# Mutating a minibinder against GroES

The starting design was an 86-residue helical minibinder against the bacterial co-chaperonin GroES.

Target sequence: MMKVIPLGERLLIKPIKEEKKTEGGIVLPDSAKEKPMKAEVVAVGKIDDDEKFDIKVGDKVIYSKYAGTEIKIDDEDYIIIDVNDILAKIEE

Starting binder: SNQPPISERKVRNAIRNVEEFIQKIYRIPPKDEEDIQNRIALLERKMRRLRRMIRRLRREGNRRLARMLERILRRAERLLRELRAQ

Co-folded model of the target and the binder:
């Protein structure tokens, strides 16, 4: 299995698929202008900003649509994304 | 604790982050008006970060690195105007 290690202040995330969108509708609220999306953190690079250092592999996060660089690993979709493009961490 | 001075690596990473976003926006046409507004919101947040870094670099006396960020900020401002003209 190939291991991808993000460089710089980046994460490797895997988008979490939502239910199918209804005709003309979005499952997530439209009030968020940055179009928040959910993902799971797969790998963590070196992060210099301690204010966001508590993001770990396995965490679920909300990120901005269009942020990051999409890559495909073994036919699975992942995103390499700057930590500054993470909007929130989801805690349960 | 006292924040360390902003490093050249951090400046170059910030530039790359914004450059890659700009390139992505030019490569992928917007799907609809909501998509355009989403792009504007994200670009504006990135520009706010650049402005904060520029202010801090100026306070640190690092005019060279501040000018590097100012150049990418101008490219972002141009893209913002183009998006708003849609």
């Amino acid at each position: 299995m190939m291991k991808v290690i993000p460089l710089g202040e980046r994460l490797l995330i895997k988008p979490i698929k939502e239910e199918k969108k209804t005709e003309g509708g979005i499952v997530l609220p439209d009030s968020a202008k940055e179009k928040p999306m959910k993902a799971e953190v797969v790998a963590v690079g070196k992060i210099d900003d301690d204010e966001k250092f508590d993001i770990k592999v396995g965490d679920k996060v909300i990120y901005s649509k269009y942020a990051g660089t999409e890559i495909k690993i073994d036919d699975e979709d992942y995103i390499i994304i700057d930590v500054n493009d993470i909007l929130a961490k989801i805690e349960e | 604790s006292n924040q360390p001075p902003i490093s050249e690596r951090k400046v170059r990473n910030a530039i790359r982050n914004v450059e890659e976003f700009i390139q992505k926006i030019y490569r992928i046409p917007p799907k609809d008006e909501e998509d355009i507004q989403n792009r504007i919101a994200l670009l504006e947040r990135k520009m706010r970060r650049l402005r904060r870094m520029i202010r801090r670099l100026r306070r640190e006396g690092n005019r060279r690195l501040a000018r590097m960020l100012e150049r990418i900020l101008r490219r972002a401002e141009r893209l913002l105007r183009e998006l708003r003209a849609q």

The binder lay against GroES with its first two helices. On helix 1, R9 and K10 formed salt bridges with target D48 and E9, N17 hydrogen-bonded to target D85, and K24 to the backbone of target Y66 and G68. On helix 2, D35, N38 and L42 gathered around target Y66, while R45 and K46 paired with target D85.

All structures were computed, not measured, and each outcome reflects how a structure prediction model scored the interface.

## 1. R45Y

The modelled interface deteriorated with R45Y. In helix 2, the arginine had bridged target E34 and D85 and hydrogen-bonded to the backbone of target N84. The mutant had no reliable pose; a rigid, uncharged ring may suit this acidic spot poorly.

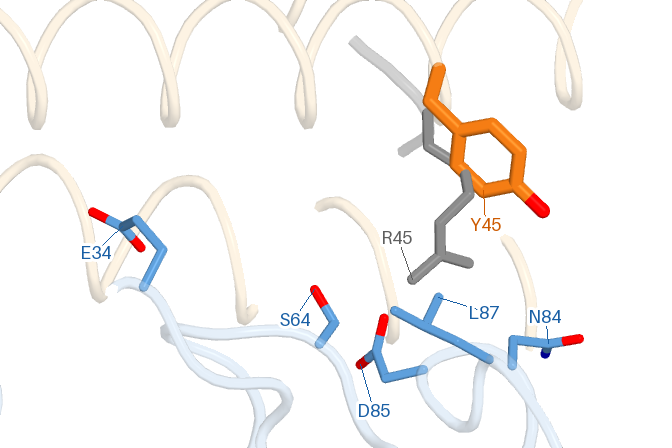
R45Y near target E34, N84 and D85, with the old side chain gray, the new one orange and target residues blue. Dashes in these pictures mark polar contacts in a single prediction; only those that persist from model to model count as bonds in the text.

## 2. R45N

R45N scored level with the parent sequence and was not kept. Asparagine made no lasting contact, but the binder shifted, bringing its N13 against target G8 and its I25 and I28 against target Y66. These contacts may have offset the lost salt bridges, so arginine was not indispensable.

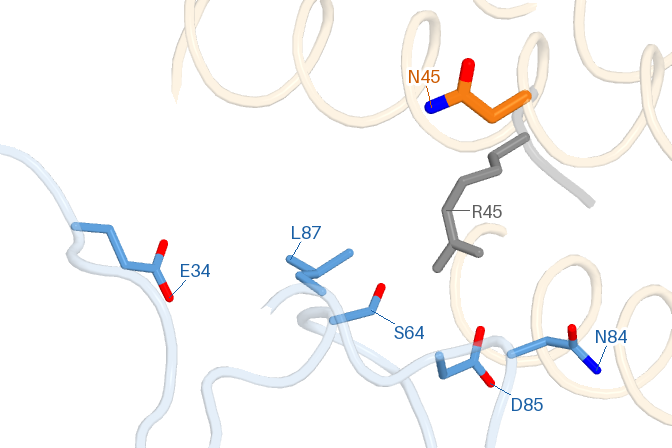
R45N beside target E34, N84 and D85.

## 3. R16N + Q37L + R45Y

R16N + Q37L + R45Y scored below the parent sequence. Binder R16 had sat near the like charge of target R10, and binder Q37 had only grazed target K33. No dependable pose emerged, and R45Y, unfavorable alone, could account for the decline.

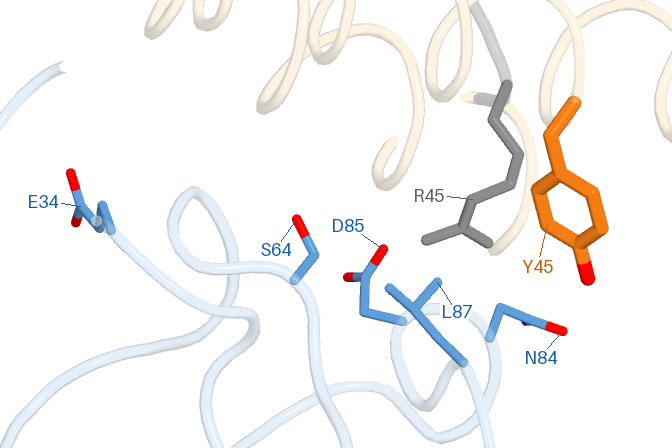
R45Y with target E34, S64 and D85.

## 4. K10L + R39A + R45L

With K10L + R39A + R45L, the modelled interface deteriorated. The leucines removed salt bridges to target E9, E34 and D85, and alanine replaced an arginine that brushed target Y66. The pose was uncertain, plausibly because fewer positive charges faced an acidic surface.

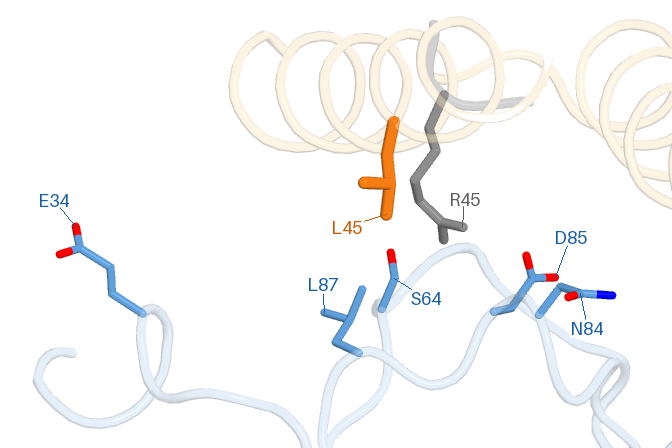
R45L among target E34, D85 and L87.

## 5. K10H + N13G + D35F

The mutant K10H + N13G + D35F fell below the parent sequence and could not be placed reliably. Mostly neutral histidine is a poor substitute for lysine opposite target E9, and phenylalanine cannot make aspartate's hydrogen bond to target Y66. Glycine, near target G8, may also have loosened helix 1.

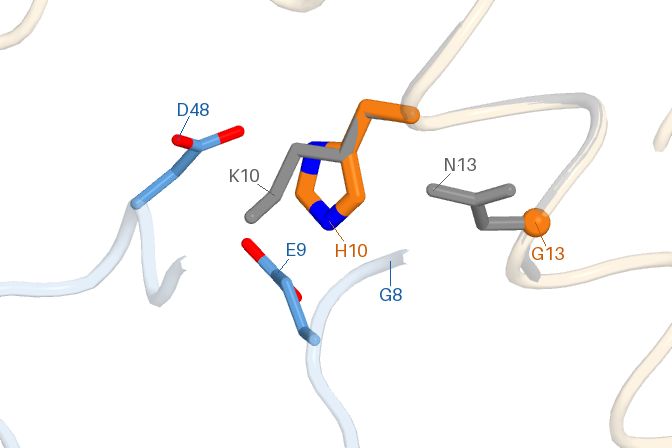
K10H and N13G laid onto the earlier pose, near target G8, E9 and D48.

## 6. E20D + L42F

E20D + L42F left the modelled interface about unchanged and was set aside. Binder D20 lost a faint contact with target R10. Binder F42 packed on target S64 and Y66 as leucine had, exchanging target A67 for K65, so a ring could fit here. Binder R45 lost its salt bridge to target E34, while binder R49 gained a hydrogen bond to target N84.

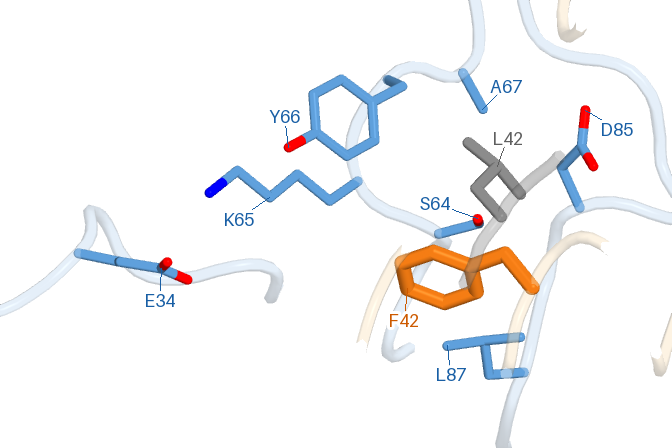
L42F against target S64, K65 and Y66.

## 7. A41S + K46Q

A41S + K46Q scored far below the parent sequence, without a trustworthy pose. In helix 2, the alanine had rested on target K33 and E34, and the lysine had paired with target D85. Added polarity at a packing site, the lost charge, or both could have been responsible.

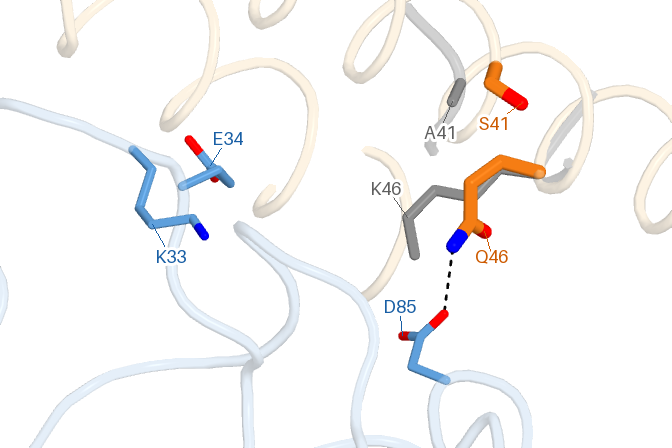
A41S and K46Q near target K33, E34 and D85.

## 8. R9Q

R9Q improved the modelled interface and became the parent sequence. The helix 1 arginine had paired with target D48 but also sat close to the positive target K46; glutamine held no lasting contact. The binder shifted, its F21 and I25 packing on target Y66 and its D35 pairing with target K65, while its L42 left target A67. Relief from repulsion, or the new seating, may have outweighed the lost contacts.

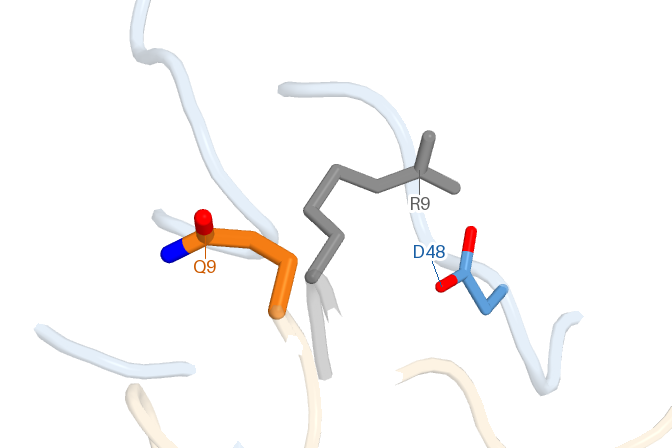
R9Q near target D48.

## 9. F21Y + K24R + L42M

The modelled interface deteriorated sharply with F21Y + K24R + L42M. Binder F21 and K24 had packed on target Y66, the lysine also bonding to its backbone, while binder L42 lay loosely by target S64 and K65. Although conservative, the mutations left no reliable pose, hinting that exact shape mattered around target Y66.

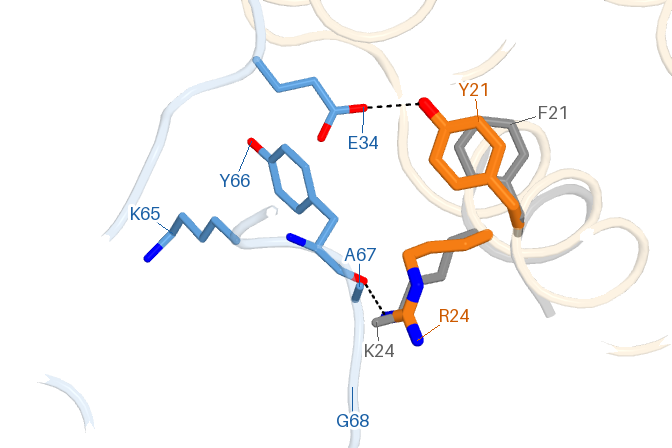
K24R and F21Y around target Y66, A67 and G68.

## 10. R16K + R45F + K46G

R16K + R45F + K46G landed far below the parent sequence, its placement uncertain. Position 16 stayed positive near target R10. Phenylalanine removed the side-chain hydrogen bond to the target N84 backbone, while glycine removed the salt bridge to target D85 and may have destabilized helix 2.

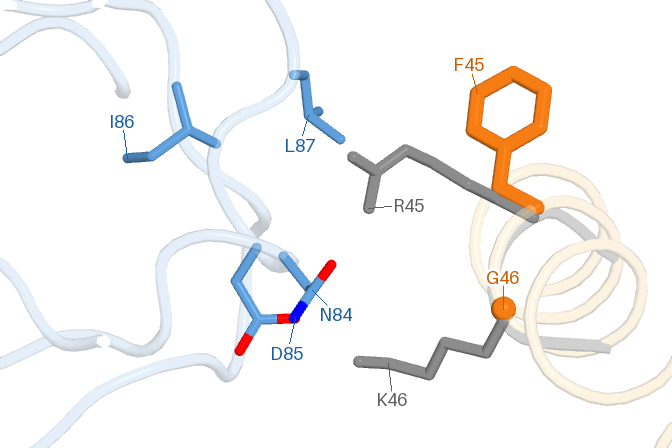
R45F and K46G laid onto the earlier pose, by target N84, D85 and L87.

## 11. Q23A + E44K

Q23A + E44K scored below the parent sequence. Neither position, in helices 1 and 2 respectively, held a contact with GroES before or after, so the contacts did not explain the result.

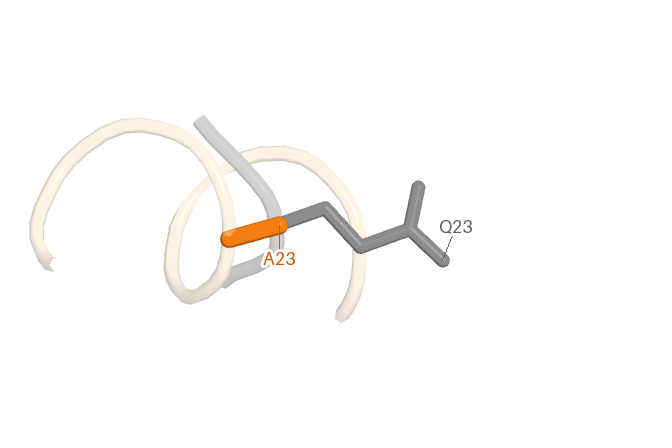
Q23A, with no target residue near enough to draw.

## 12. N38Q + R75K

The modelled interface improved with N38Q + R75K, and both were carried forward. Asparagine had grazed target K65, whereas the longer glutamine packed on target K35; position 75, in helix 3, stayed off the interface. Binder R16 gained a hydrogen bond to the target G8 backbone, though binder F21 lost its packing on target Y66. Neither mutation could be credited alone.

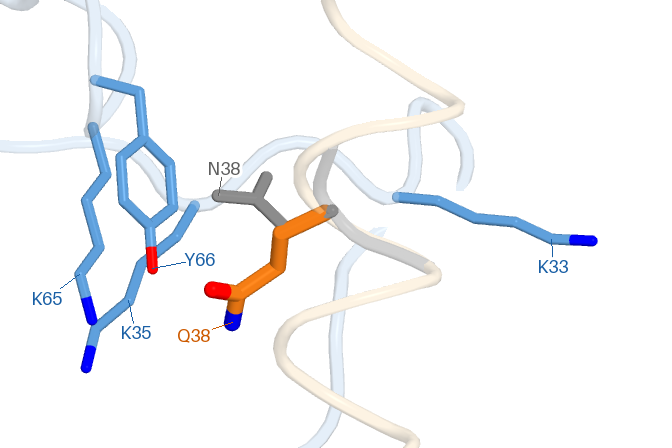
N38Q near target K33, K35 and K65, with the old binder laid onto the new pose.

## 13. N17K + K24T

N17K + K24T sent the modelled interface far below that of the parent sequence. Binder N17 had packed on target D82 and bonded to target D85. Binder K24 had reached target E70 and the backbone of target Y66 and G68, a span probably beyond threonine. No dependable pose remained.

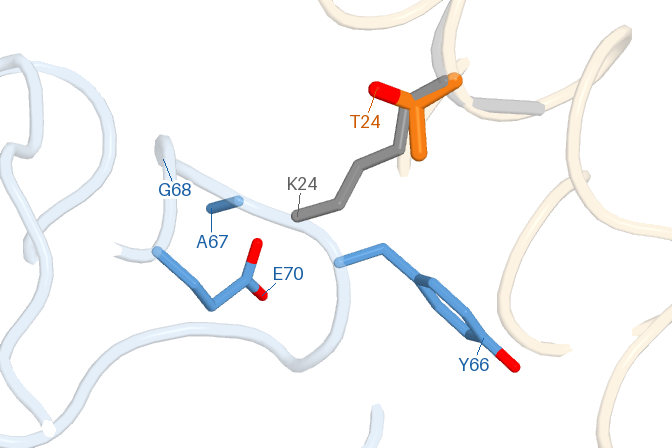
K24T laid onto the earlier pose, near target Y66, G68 and E70.

## 14. P4K + Q38G + L42Y

P4K + Q38G + L42Y scored above the parent sequence and replaced it. Tyrosine retained leucine's packing on target S64, Y66 and A67, extended it to target E34 and D85, and hydrogen-bonded to the latter. Glycine gave up packing on target K35, perhaps making room for the ring one turn away, while K4, in the binder's N-terminal loop, only brushed target D48. The tyrosine was a plausible contributor but was not tested alone.

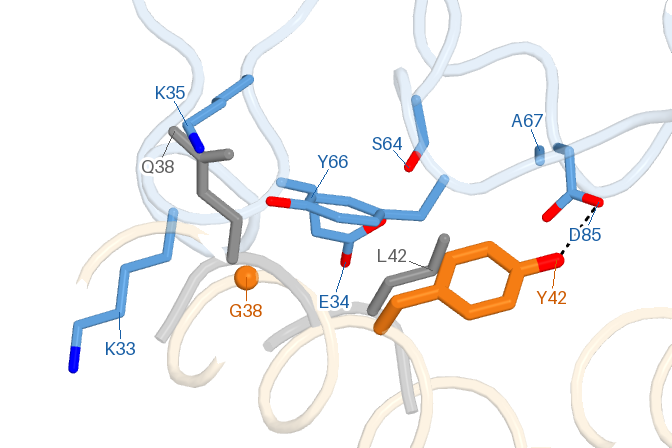
L42Y and Q38G among target E34, S64, Y66 and D85.

## 15. F21L + R39M + Y42N

F21L + R39M + Y42N made the modelled interface deteriorate. Binder L21 still grazed target Y66, and binder M39 packed on it as arginine had. Binder N42 offered a hydrogen bond to target S64 in place of the ring's broad packing and bond to target D85, probably the main loss.

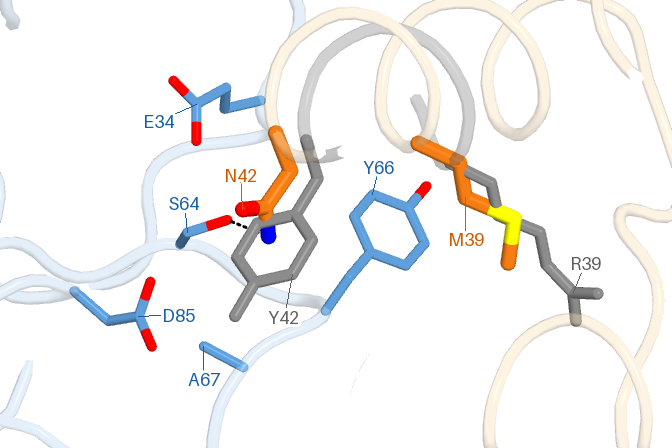
Y42N and R39M near target S64, Y66 and D85.

## 16. R16M + K46Y + R49E

R16M + K46Y + R49E scored far below the parent sequence. Methionine lost arginine's bonds to target G8 and D82, tyrosine lost the salt bridge to target D85, and glutamate hardly reached target N84. Removing these positive charges likely hurt the match to the acidic surface.

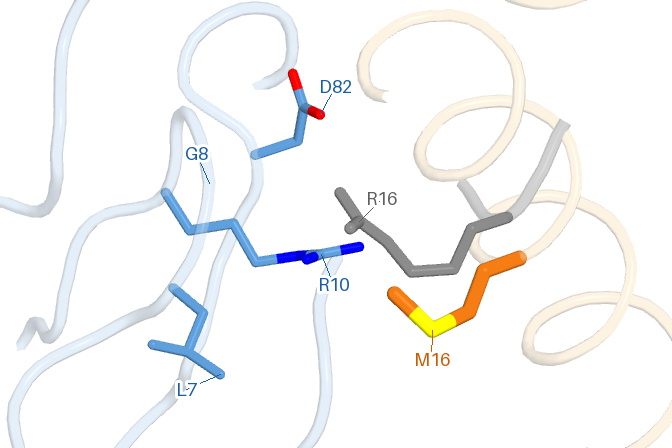
R16M beside target G8, R10 and D82.

## 17. K4Y + K10R

The mutant K4Y + K10R scored about even with the parent sequence and was not adopted. Binder K10 had paired with target E9, D48, D50 and E51; arginine kept only E9, while binder Y4 packed on target D50. The changes may have offset each other, or a nearby positive charge may have sufficed.

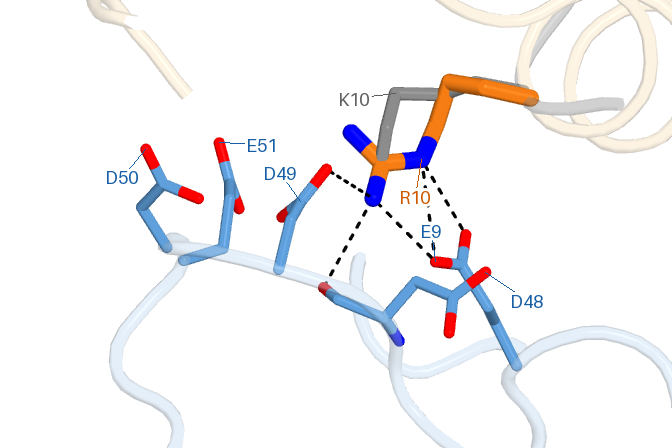
K10R facing target E9, D48, D50 and E51.

## 18. N13T + A41N

With N13T + A41N, the modelled interface deteriorated markedly. Threonine lost asparagine's packing and backbone hydrogen bond at target G8, and binder R16 lost its bonds to target G8 and D82. Binder N41 packed on target K33, which alanine had only skimmed. The disrupted helix 1 network offered one explanation, though added bulk at position 41 may have contributed.

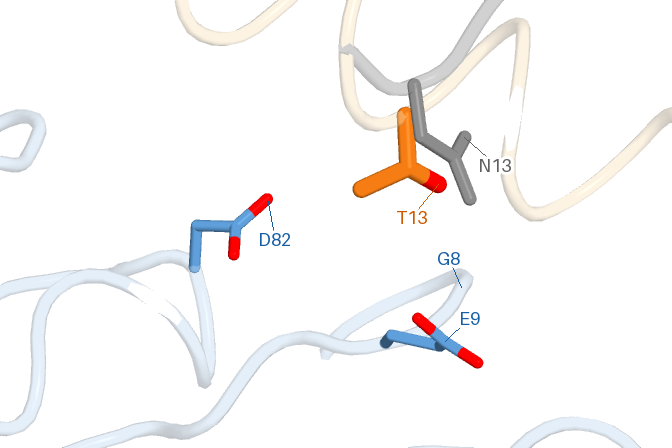
N13T next to target G8, E9 and D82.

## 19. N17R + R39W + Y42N

N17R + R39W + Y42N finished far below the parent sequence. Binder R17 paired with target E9 and D82, but the bond to target D85 disappeared, as did binder R16's salt bridge to target D82, suggesting competing arginines. Binder W39 still packed on target Y66, while binder N42 again lost most of the ring's contacts.

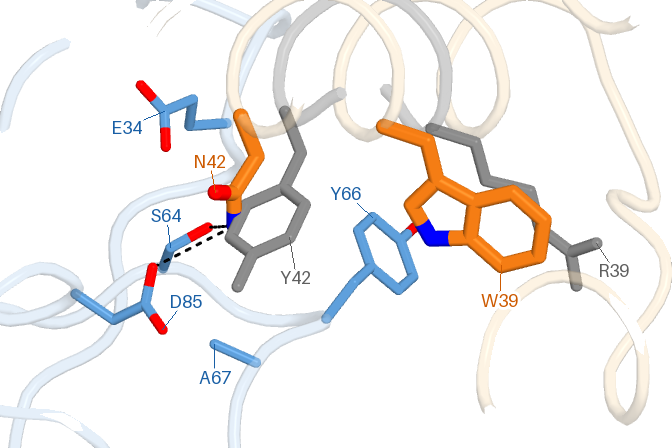
Y42N and R39W by target E34, S64 and Y66.

## The resulting design

The best design was mutant 14, which differed from the start by P4K + R9Q + N38G + L42Y + R75K. It scored far above the starting design, with a confidently predicted interface.

Final binder: SNQKPISEQKVRNAIRNVEEFIQKIYRIPPKDEEDIQGRIAYLERKMRRLRRMIRRLRREGNRRLARMLERILRKAERLLRELRAQ

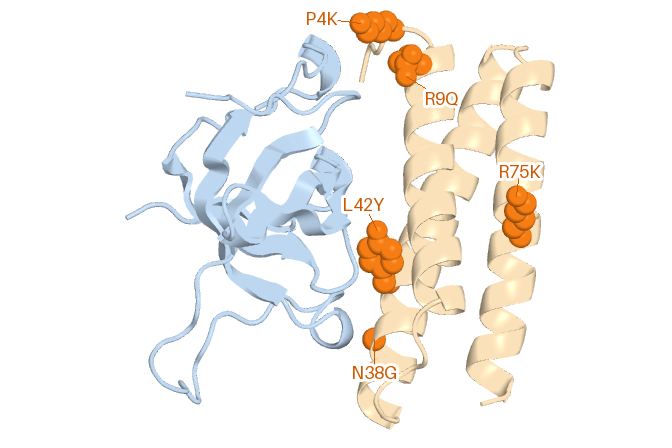
The final complex, with GroES pale blue, the binder pale orange and side chains differing from the start as orange spheres.

## What the predictions favored against GroES

Most mutations were tested in groups, so these preferences remain inferences.

On binder helix 1, the predictions favored a positive residue at 10, facing target E9 and its acidic neighbors, and neutral glutamine over arginine at 9. N13, R16 and N17 supplied hydrogen bonds and charge to target G8, D82 and D85. E20 paired with target R10, and K24 reached the backbone of target Y66 and G68.

On binder helix 2, they favored tyrosine at 42, packing by target Y66 while bonding to target D85, with small residues at 38 and 41. D35 and R39 also held target Y66, while R45 and K46 matched the charge of target D85.

The predictions argued for avoiding aromatic or hydrophobic residues at binder position 45, although asparagine was tolerated there with a shifted pose. They also disfavored mutants that shrank Y42 to asparagine, placed a long basic residue at 17, or replaced N13, R16, A41, K24 or K46.